Researcher: The target is an anti-sigma factor antagonist from a Rhodothermaceae bacterium: MSLNITWEFEDGIRVALLNGRVDSRNALLFKETVVGELEGDDRALILDFVSLDYISSAGLRVVLELAKLYSAPRQFLICGLSSAVQEVFEISGFTQIIKIYKTLEQARDSL

The starting binder is this nanobody, numbered sequentially along its chain: EVQLVESGGGLVQAGGSLRLSCVASGITSGLNLAAWYRQPPGNERDWVATILYDYTIYADSVKGRFTVSRDNAKNTLYLQMNSLEPEDTATYYCWDLDNSIWGQGTLVTVSS

The two are predicted to dock like this:
């Protein structure tokens, strides 16, 4: 199963809707695809994990890199983690350094 | 069989230092994402630090005093603990993402 990314853009907010899996084979493509879609006047990037079934350590490295790229004044948010992926984020300490919301709506409302 | 074994715990006076080791055996992918946790007596496990490839992140309570590192040739995760305080007293555990396993823990006691 591969990774498919679709996009929403409104009001300076760019949303990557992740579908499938992120592993070591596609982590670079994941990073390049997201970075290539960003525009200089975007104020926020949201990664929506609702349809993402799995993420490896290579994928998590990309998430951390994106979070650093989209540091203040821009915002980087995540939403829609499955319970299994949520547990990984919690155990790895990511929940203490990345803003994570239950839903895309909640993430948008925080901006 | 995959195992994580912590060592290096002991009794130390406040202001002192300890270096913990976590040796992984039976792993195939290396320690790409691994973490240190600690469980103070009578309390829940608390996140201490994480290493993810070249990146390290730390809980606020240990930042500047603790350093996590890894030796991939030895499949070993380290935690260097400096300027120890009595509040650092806990059993320290390592955790590995790829196998979703914990070690058995090593006790650190910091006396005042």
């Amino acid at each position: 199963m591969s990774l498919n990314i679709t996009w929403e853009f409104e009001d300076g907010i760019r949303v990557a809707l992740l579908n499938g899996r992120v592993d070591s084979r596609n982590a670079l493509l994941f990073k390049e695809t997201v970075v290539g879609e960003l525009e200089g006047d975007d104020r926020a990037l949201i990664l929506d994990f609702v349809s993402l079934d799995y993420i490896s350590s290579a994928g998590l490295r990309v998430v951390l890199e994106l979070a650093k790229l989209y540091s203040a004044p821009r915002q980087f948010l995540i939403c829609g983690l499955s319970s299994a992926v949520q547990e990984v984020f919690e155990i790895s300490g990511f929940t203490q350094i990345i803003k994570i919301y239950k839903t895309l709506e909640q993430a948008r409302d925080s901006l | 069989e995959v195992q994580l074994v912590e060592s290096g715990g002991g009794l130390v006076q406040a202001g002192g230092s300890l270096r913990l080791s976590c040796v992984a055996s039976g792993i195939t992918s290396g320690l790409n994402l691994a973490a240190w946790y600690r469980q103070p007596p009578g309390n829940e496990r608390d996140w201490v630090a994480t290493i993810l490839y070249d990146y390290t992140i730390y809980a606020d309570s240990v930042k500047g005093r603790f350093t996590v590192s890894r030796d991939n040739a030895k499949n070993t995760l380290y935690l260097q603990m400096n300027s120890l305080e009595p509040e650092d007293t806990a059993t320290y555990y390592c955790w590995d993402l790829d196998n979703s396993i914990w070690g058995q823990g090593t006790l650190v006691t910091v006396s005042s």

Modeller: All structures and binding effects here are computed predictions, not measurements.

Researcher: In CDR1, the binder's N32 only grazes the target's S57. Does N32Y strengthen or weaken the complex?

Modeller: It is predicted to weaken it. The tyrosine finds no lasting contact with the target, and the contacts leave the decline unexplained.

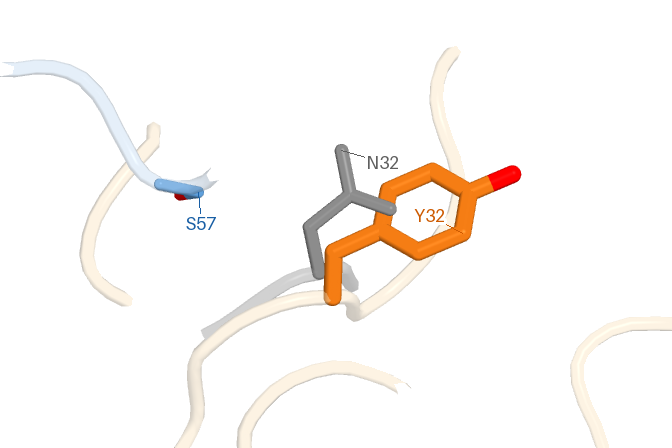
N32Y near the target's S57, with the old side chain gray, the new one orange and target residues blue. Only one of the repeated predictions is pictured each time, with dashes for its possible hydrogen bonds; a bond that most other predictions lack is treated as absent in the text.

Researcher: In CDR2, L52 rests against the target's S57, L60, R61 and F94. The binder's Y55 lies along the target's R61, L64, E65 and K68, hydrogen-bonding to E65. Is L52H+Y55W a poorer binder than the best design so far?

Modeller: Yes, a poorer one in the model. Histidine keeps most of leucine's neighbours and bonds to the target's S57 backbone, but tryptophan touches only the target's L64 and I97. Either the polar ring among hydrophobic residues or the lost tyrosine contacts could be responsible.

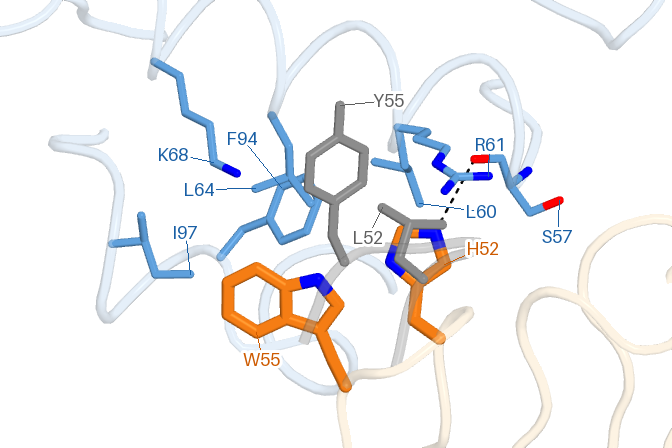
L52H+Y55W with the target's S57, L60, R61, L64 and I97.

Researcher: Tell me if L52G, which removes that same leucine side chain, compromises binding.

Modeller: Yes, predicted binding is severely compromised. Glycine makes no stable contact, and the binder's Y55 loses hold of the target's E65. Leaving the hydrophobic patch uncovered probably loosens the surrounding loop too.

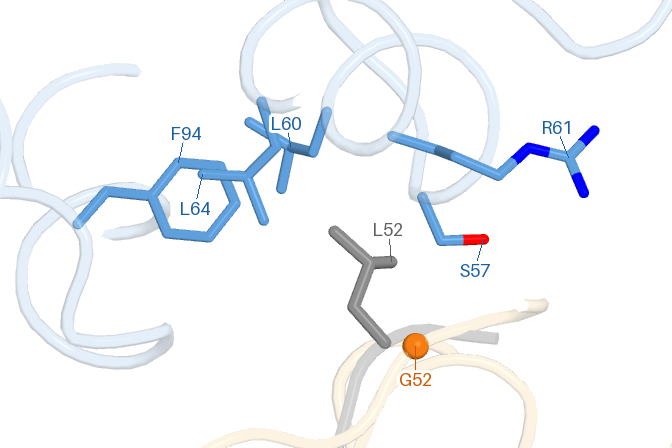
L52G with the target's S57, L60, R61 and F94.

Researcher: Close to L52, the binder's D54 just brushes the target's R61. Is the interaction likely to be reinforced by L52Y+D54F?

Modeller: No, likely badly undermined. The model cannot place this mutant on the target reliably. Two bulky rings may crowd the interface, though neither can be singled out.

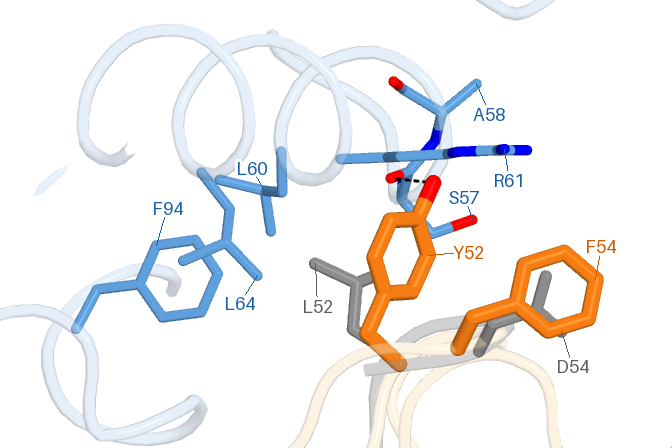
L52Y+D54F with the target's S57, L60, R61 and F94.

Researcher: S29 in CDR1 has no lasting target contact, while I57 in CDR2 sits against the target's F94 and I97. How should S29G+I57M rank against the best design so far?

Modeller: About level in predicted binding, so it is not kept. Glycine makes no contact either. Methionine retains both partners and reaches the target's L64, apparently exchanging one adequate hydrophobic side chain for another.

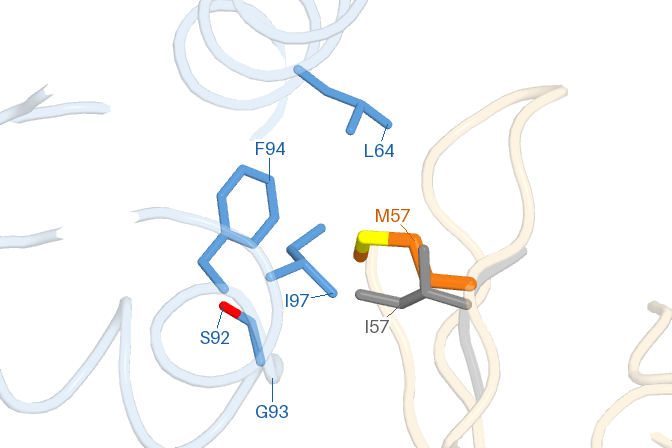
I57M with the target's L64, F94 and I97.

Researcher: L33 in CDR1 touches the target's L60 and S92. Y53 in CDR2 covers the target's S57, A58 and R61, hydrogen-bonding to S57. Does L33T+Y53H strengthen or weaken the complex?

Modeller: Neither, by prediction, and the starting design stays. Threonine meets the target's S57, while histidine hardly reaches its R61. A new hydrogen bond from D98 in CDR3 to the target's S57 may offset the lost packing.

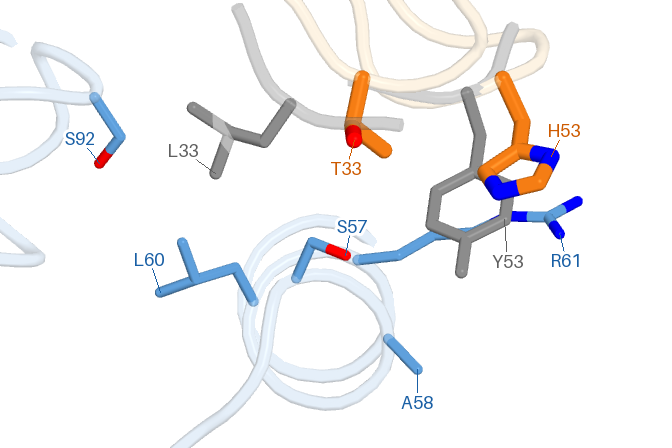
L33T+Y53H with the target's S57, A58, L60, R61 and S92.

Researcher: L52G+Y53H replaces two binder residues that both touch the target's S57 and R61. Is it a poorer binder than the best design so far?

Modeller: Yes, it is predicted to be poorer. Glycine only skims the target's S57, and histidine keeps just R61. The missing leucine is the likely cause, since L52G also loses on its own.

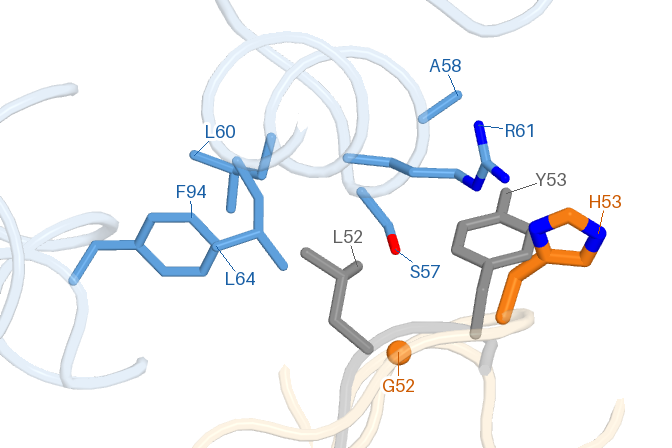
L52G+Y53H with the target's S57, L60, R61 and F94.

Researcher: Tell me if N32D+L52Y compromises binding. It changes the binder's asparagine near the target's S57 and its leucine against L60 and F94.

Modeller: Yes, heavily in the prediction, which yields no trustworthy arrangement of the complex. Both mutants containing L52Y behave this way, suggesting that tyrosine fits poorly there, although it never appears alone.

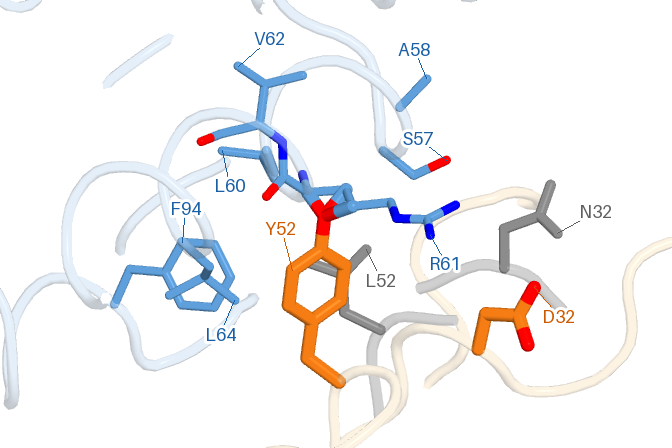
N32D+L52Y with the target's S57, L60, R61 and F94.

Researcher: The binder's Y53 covers the target's S57, A58 and R61, and its I57 meets the target's F94 and I97. Is the interaction likely to be reinforced by Y53W+I57L?

Modeller: No, likely left as it is, so neither edit is kept. Tryptophan reproduces tyrosine's contacts, including the hydrogen bond, and leucine adds the target's L64. Both seem to preserve the chemistry these sites accept.

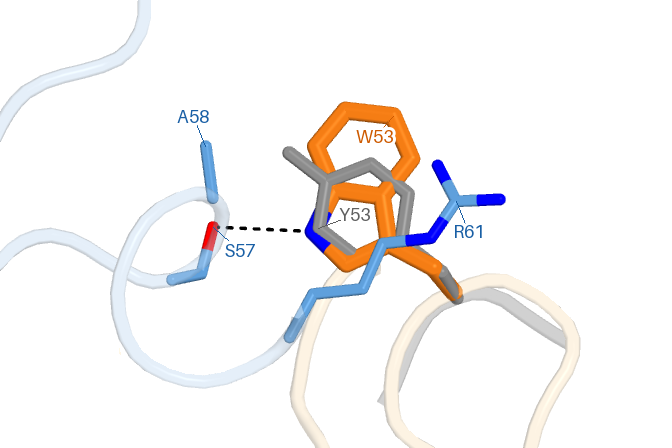
Y53W with the target's S57, A58 and R61.

Researcher: How should I57F, a single edit of that isoleucine beside the target's F94 and I97, rank against the best design so far?

Modeller: Above it in predicted binding, and I57F is carried forward. The ring spans the target's L64, G93, F94 and I97. Methionine and leucine also reach L64 in mutants that show no gain, so the broader, flat aromatic surface probably makes the difference.

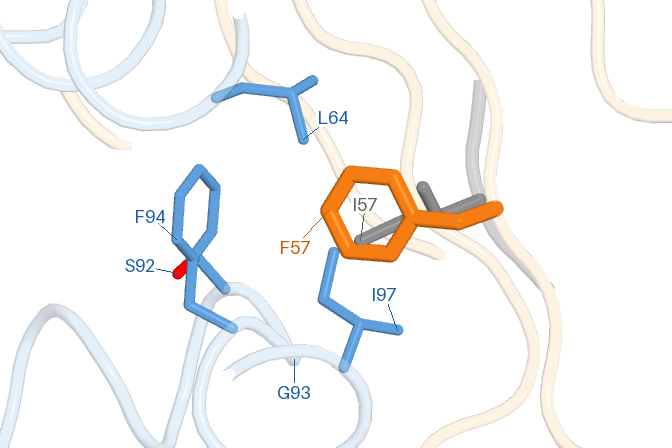
I57F with the target's L64, G93, F94 and I97.

Researcher: With F57 in place, the binder's N32 still only grazes the target's S57. Does N32Y strengthen or weaken this complex?

Modeller: It weakens the modelled complex here too. Tyrosine touches the target no more than asparagine does, so any cost may lie in the loop's shape.

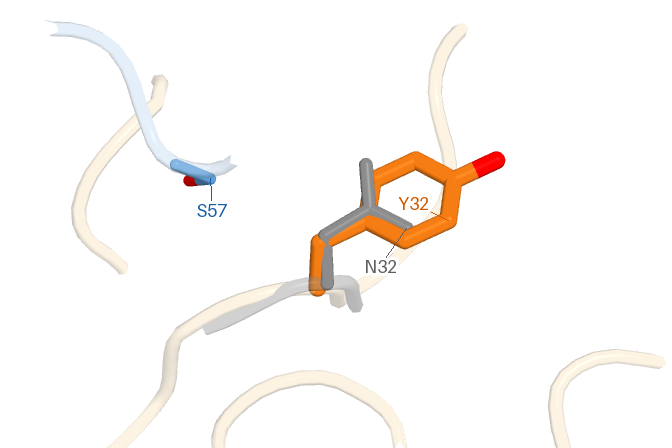
N32Y near the target's S57.

Researcher: The binder's Y53 lies over the target's S57, A58 and R61, and its Y55 runs along the target's helix from R61 to K68. Is Y53F+Y55Q a poorer binder than the best design so far?

Modeller: Yes, much poorer by prediction. Phenylalanine preserves the packing at position 53, whereas glutamine offers only a hydrogen bond to the target's K68. That points to the loss of Y55's broad contact.

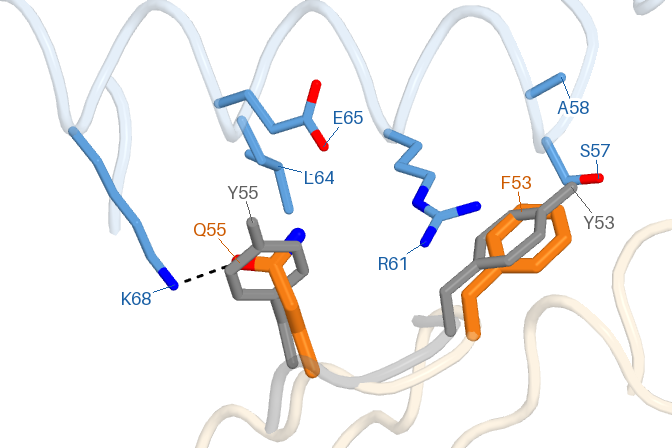
Y53F+Y55Q with the target's S57, A58, R61, L64, E65 and K68.

Researcher: Tell me if L33V compromises binding, given that this binder leucine touches the target's L60 and S92.

Modeller: Yes, binding is expected to suffer. Valine trades both contacts for the target's S57, which the binder's L52 stops touching. That rearranged packing may account for the decline.

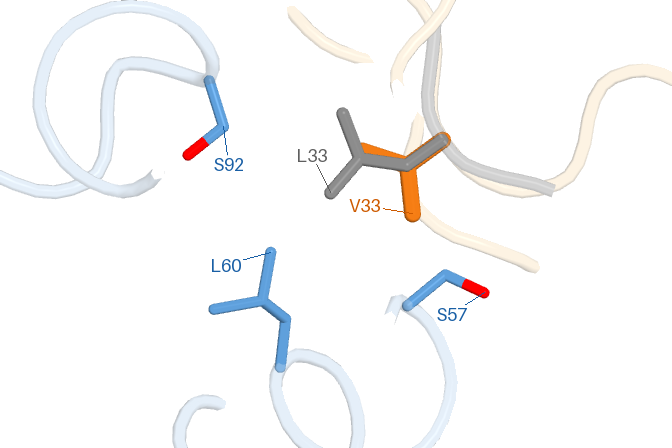
L33V with the target's S57, L60 and S92.

Researcher: T50 in CDR2 hydrogen-bonds to the target's S92 backbone, as the binder's Y55 does to the target's E65. Is the interaction likely to be reinforced by T50A+Y55F?

Modeller: No, likely greatly undermined. Each edit removes a hydroxyl and its bond. Alanine scarcely meets the target's S92, and phenylalanine keeps only E65 and K68. The binder's F57 also loses the target's F94, so the loop may sit less snugly, but the two edits' effects cannot be separated.

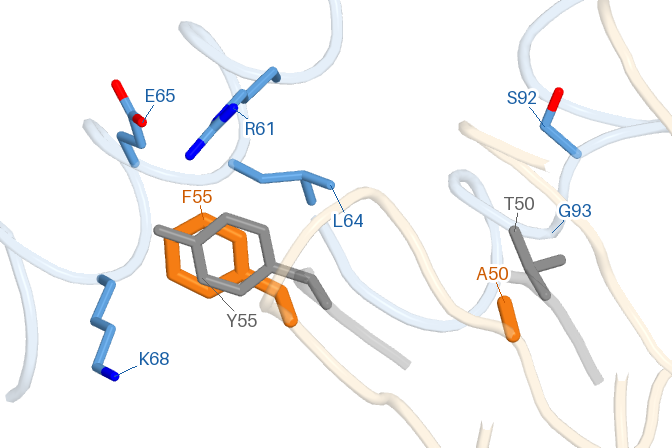
T50A+Y55F with the target's R61, L64, E65, K68 and S92.

Researcher: The binder's L52 now contacts the target's S57, L60, R61, L64 and F94, and its Y55 shares R61 and L64. How should L52W+Y55R rank against the best design so far?

Modeller: Far below it in predicted binding. Tryptophan keeps all of leucine's partners, but arginine barely reaches the target's L64 and forms no salt bridge with E65. Losing the tyrosine probably matters, and tryptophan's bulk may too.

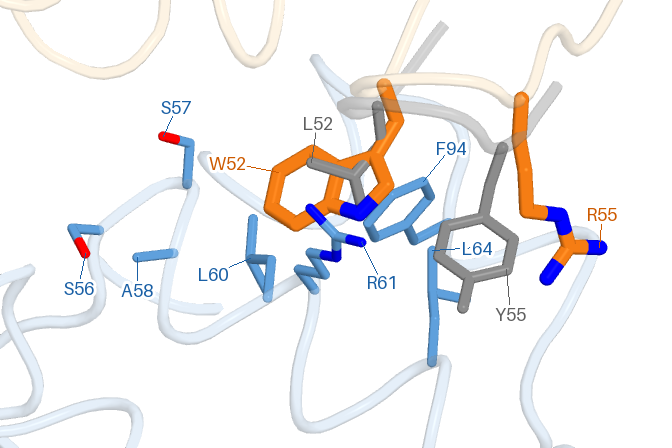
L52W+Y55R with the target's S57, L60, R61, L64 and F94.

Researcher: Does Y53H alone, replacing the binder's ring over the target's S57, A58 and R61, strengthen or weaken the complex?

Modeller: It is computed to weaken it. Histidine hydrogen-bonds to the target's S57 and touches R61, but misses A58. The smaller ring probably covers too little, a cost that may be masked in L33T+Y53H.

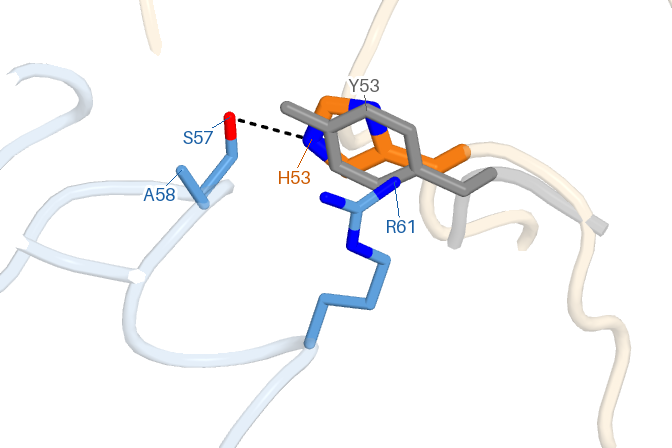
Y53H with the target's S57, A58 and R61.

Researcher: The binder's L33 and L52 both lean on the target's L60. Is L33V+L52M a poorer binder than the best design so far?

Modeller: Yes, far poorer in the model. Valine again moves to the target's S57, and methionine keeps L60, L64 and F94 but loses S57 and R61. The binder's F57 also slips off the target's G93 and F94. The drop exceeds that of L33V alone, suggesting that hydrophobicity without the right shape is insufficient at position 52.

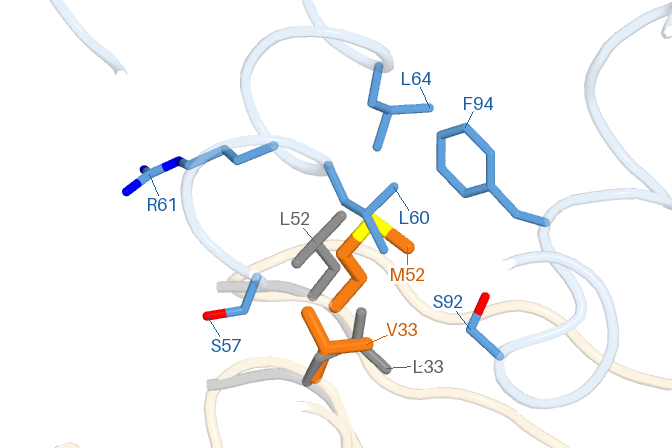
L33V+L52M with the target's S57, L60, R61, L64, S92 and F94.

Researcher: G30 in CDR1 has no stable target contact, and the binder's D54 just brushes the target's R61. Tell me if G30P+D54E compromises binding.

Modeller: It doesn't; it strengthens predicted binding, and both edits are kept. The longer glutamate forms a salt bridge with the target's R61, despite lying near the like-charged E65. Proline makes no lasting contact but could stiffen CDR1. Either edit may contribute.

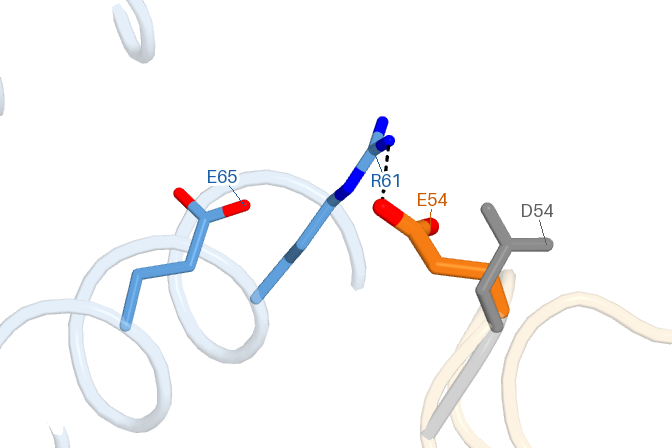
D54E with the target's R61 and E65.

Researcher: In this design, the binder's L33 touches the target's S92, and its L52 meets the target's S57, L60, R61, L64 and F94. Is the interaction likely to be reinforced by L33G+L52I?

Modeller: Yes, likely reinforced, and both edits are kept. Isoleucine holds all those partners except S57, which glycine only grazes. In CDR3, L97 gains the target's L60, and D98 hydrogen-bonds to the side chain and backbone of the target's S57, while the binder's Y53 and Y55 lose their hydrogen bonds. Glycine may make room for CDR3 while isoleucine keeps the hydrophobic patch covered, but neither edit is isolated.

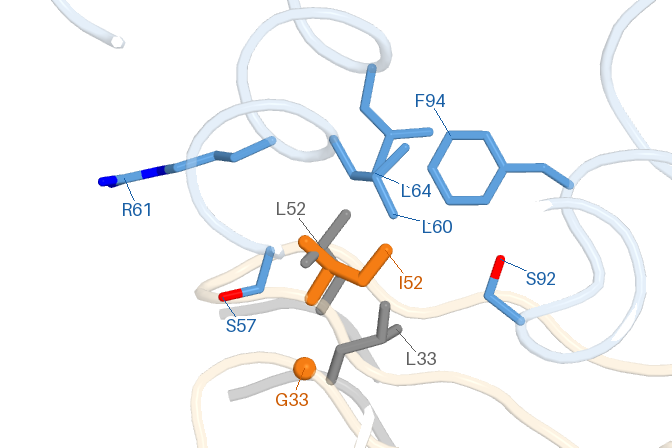
L33G+L52I with the target's S57, L60, R61, L64, S92 and F94.

Researcher: Which design is best overall, and what does this target want from a binder?

Modeller: G30P+L33G+L52I+D54E+I57F is predicted to bind far better than the start, with a confidently modelled interface: EVQLVESGGGLVQAGGSLRLSCVASGITSPLNGAAWYRQPPGNERDWVATIIYEYTFYADSVKGRFTVSRDNAKNTLYLQMNSLEPEDTATYYCWDLDNSIWGQGTLVTVSS

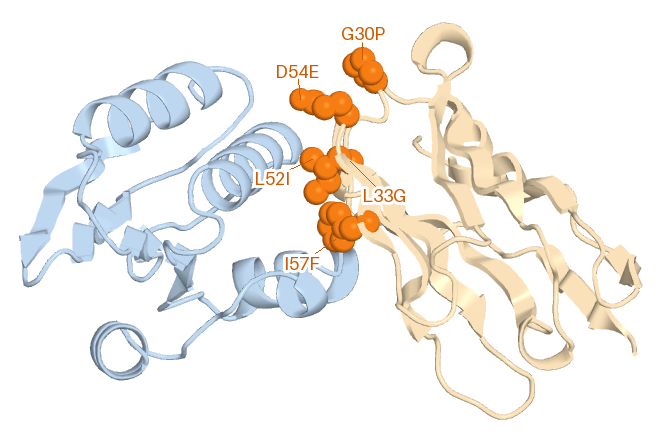
The whole final complex, with the target pale blue, the binder pale orange and side chains that differ from the start as orange spheres.

Modeller: The predictions favor a binder whose CDR2 covers the target's hydrophobic L60, L64, F94 and I97, using a branched aliphatic side chain at position 52 and phenylalanine at 57. Around these, they favor a large aromatic at binder position 53, tyrosine at 55 and, alongside P30, a glutamate at 54 that reaches the target's R61. Every mutant replacing Y55 loses ground, always with a second edit present, though its hydrogen bond appears dispensable.

The favored design also keeps the binder's T50 and framework Y37 bonded to the target's backbone from E90 to S92, and framework W47 against the target's G93 and Q96. In CDR3, W95 and L97 supply packing, and D98 bonds to the target's S57.

The predictions argue against glycine, methionine or rings at binder position 52, tyrosine at 32, valine at 33 and histidine alone at 53. Glycine at 33 is favored together with isoleucine at 52, so those positions are best considered as a pair.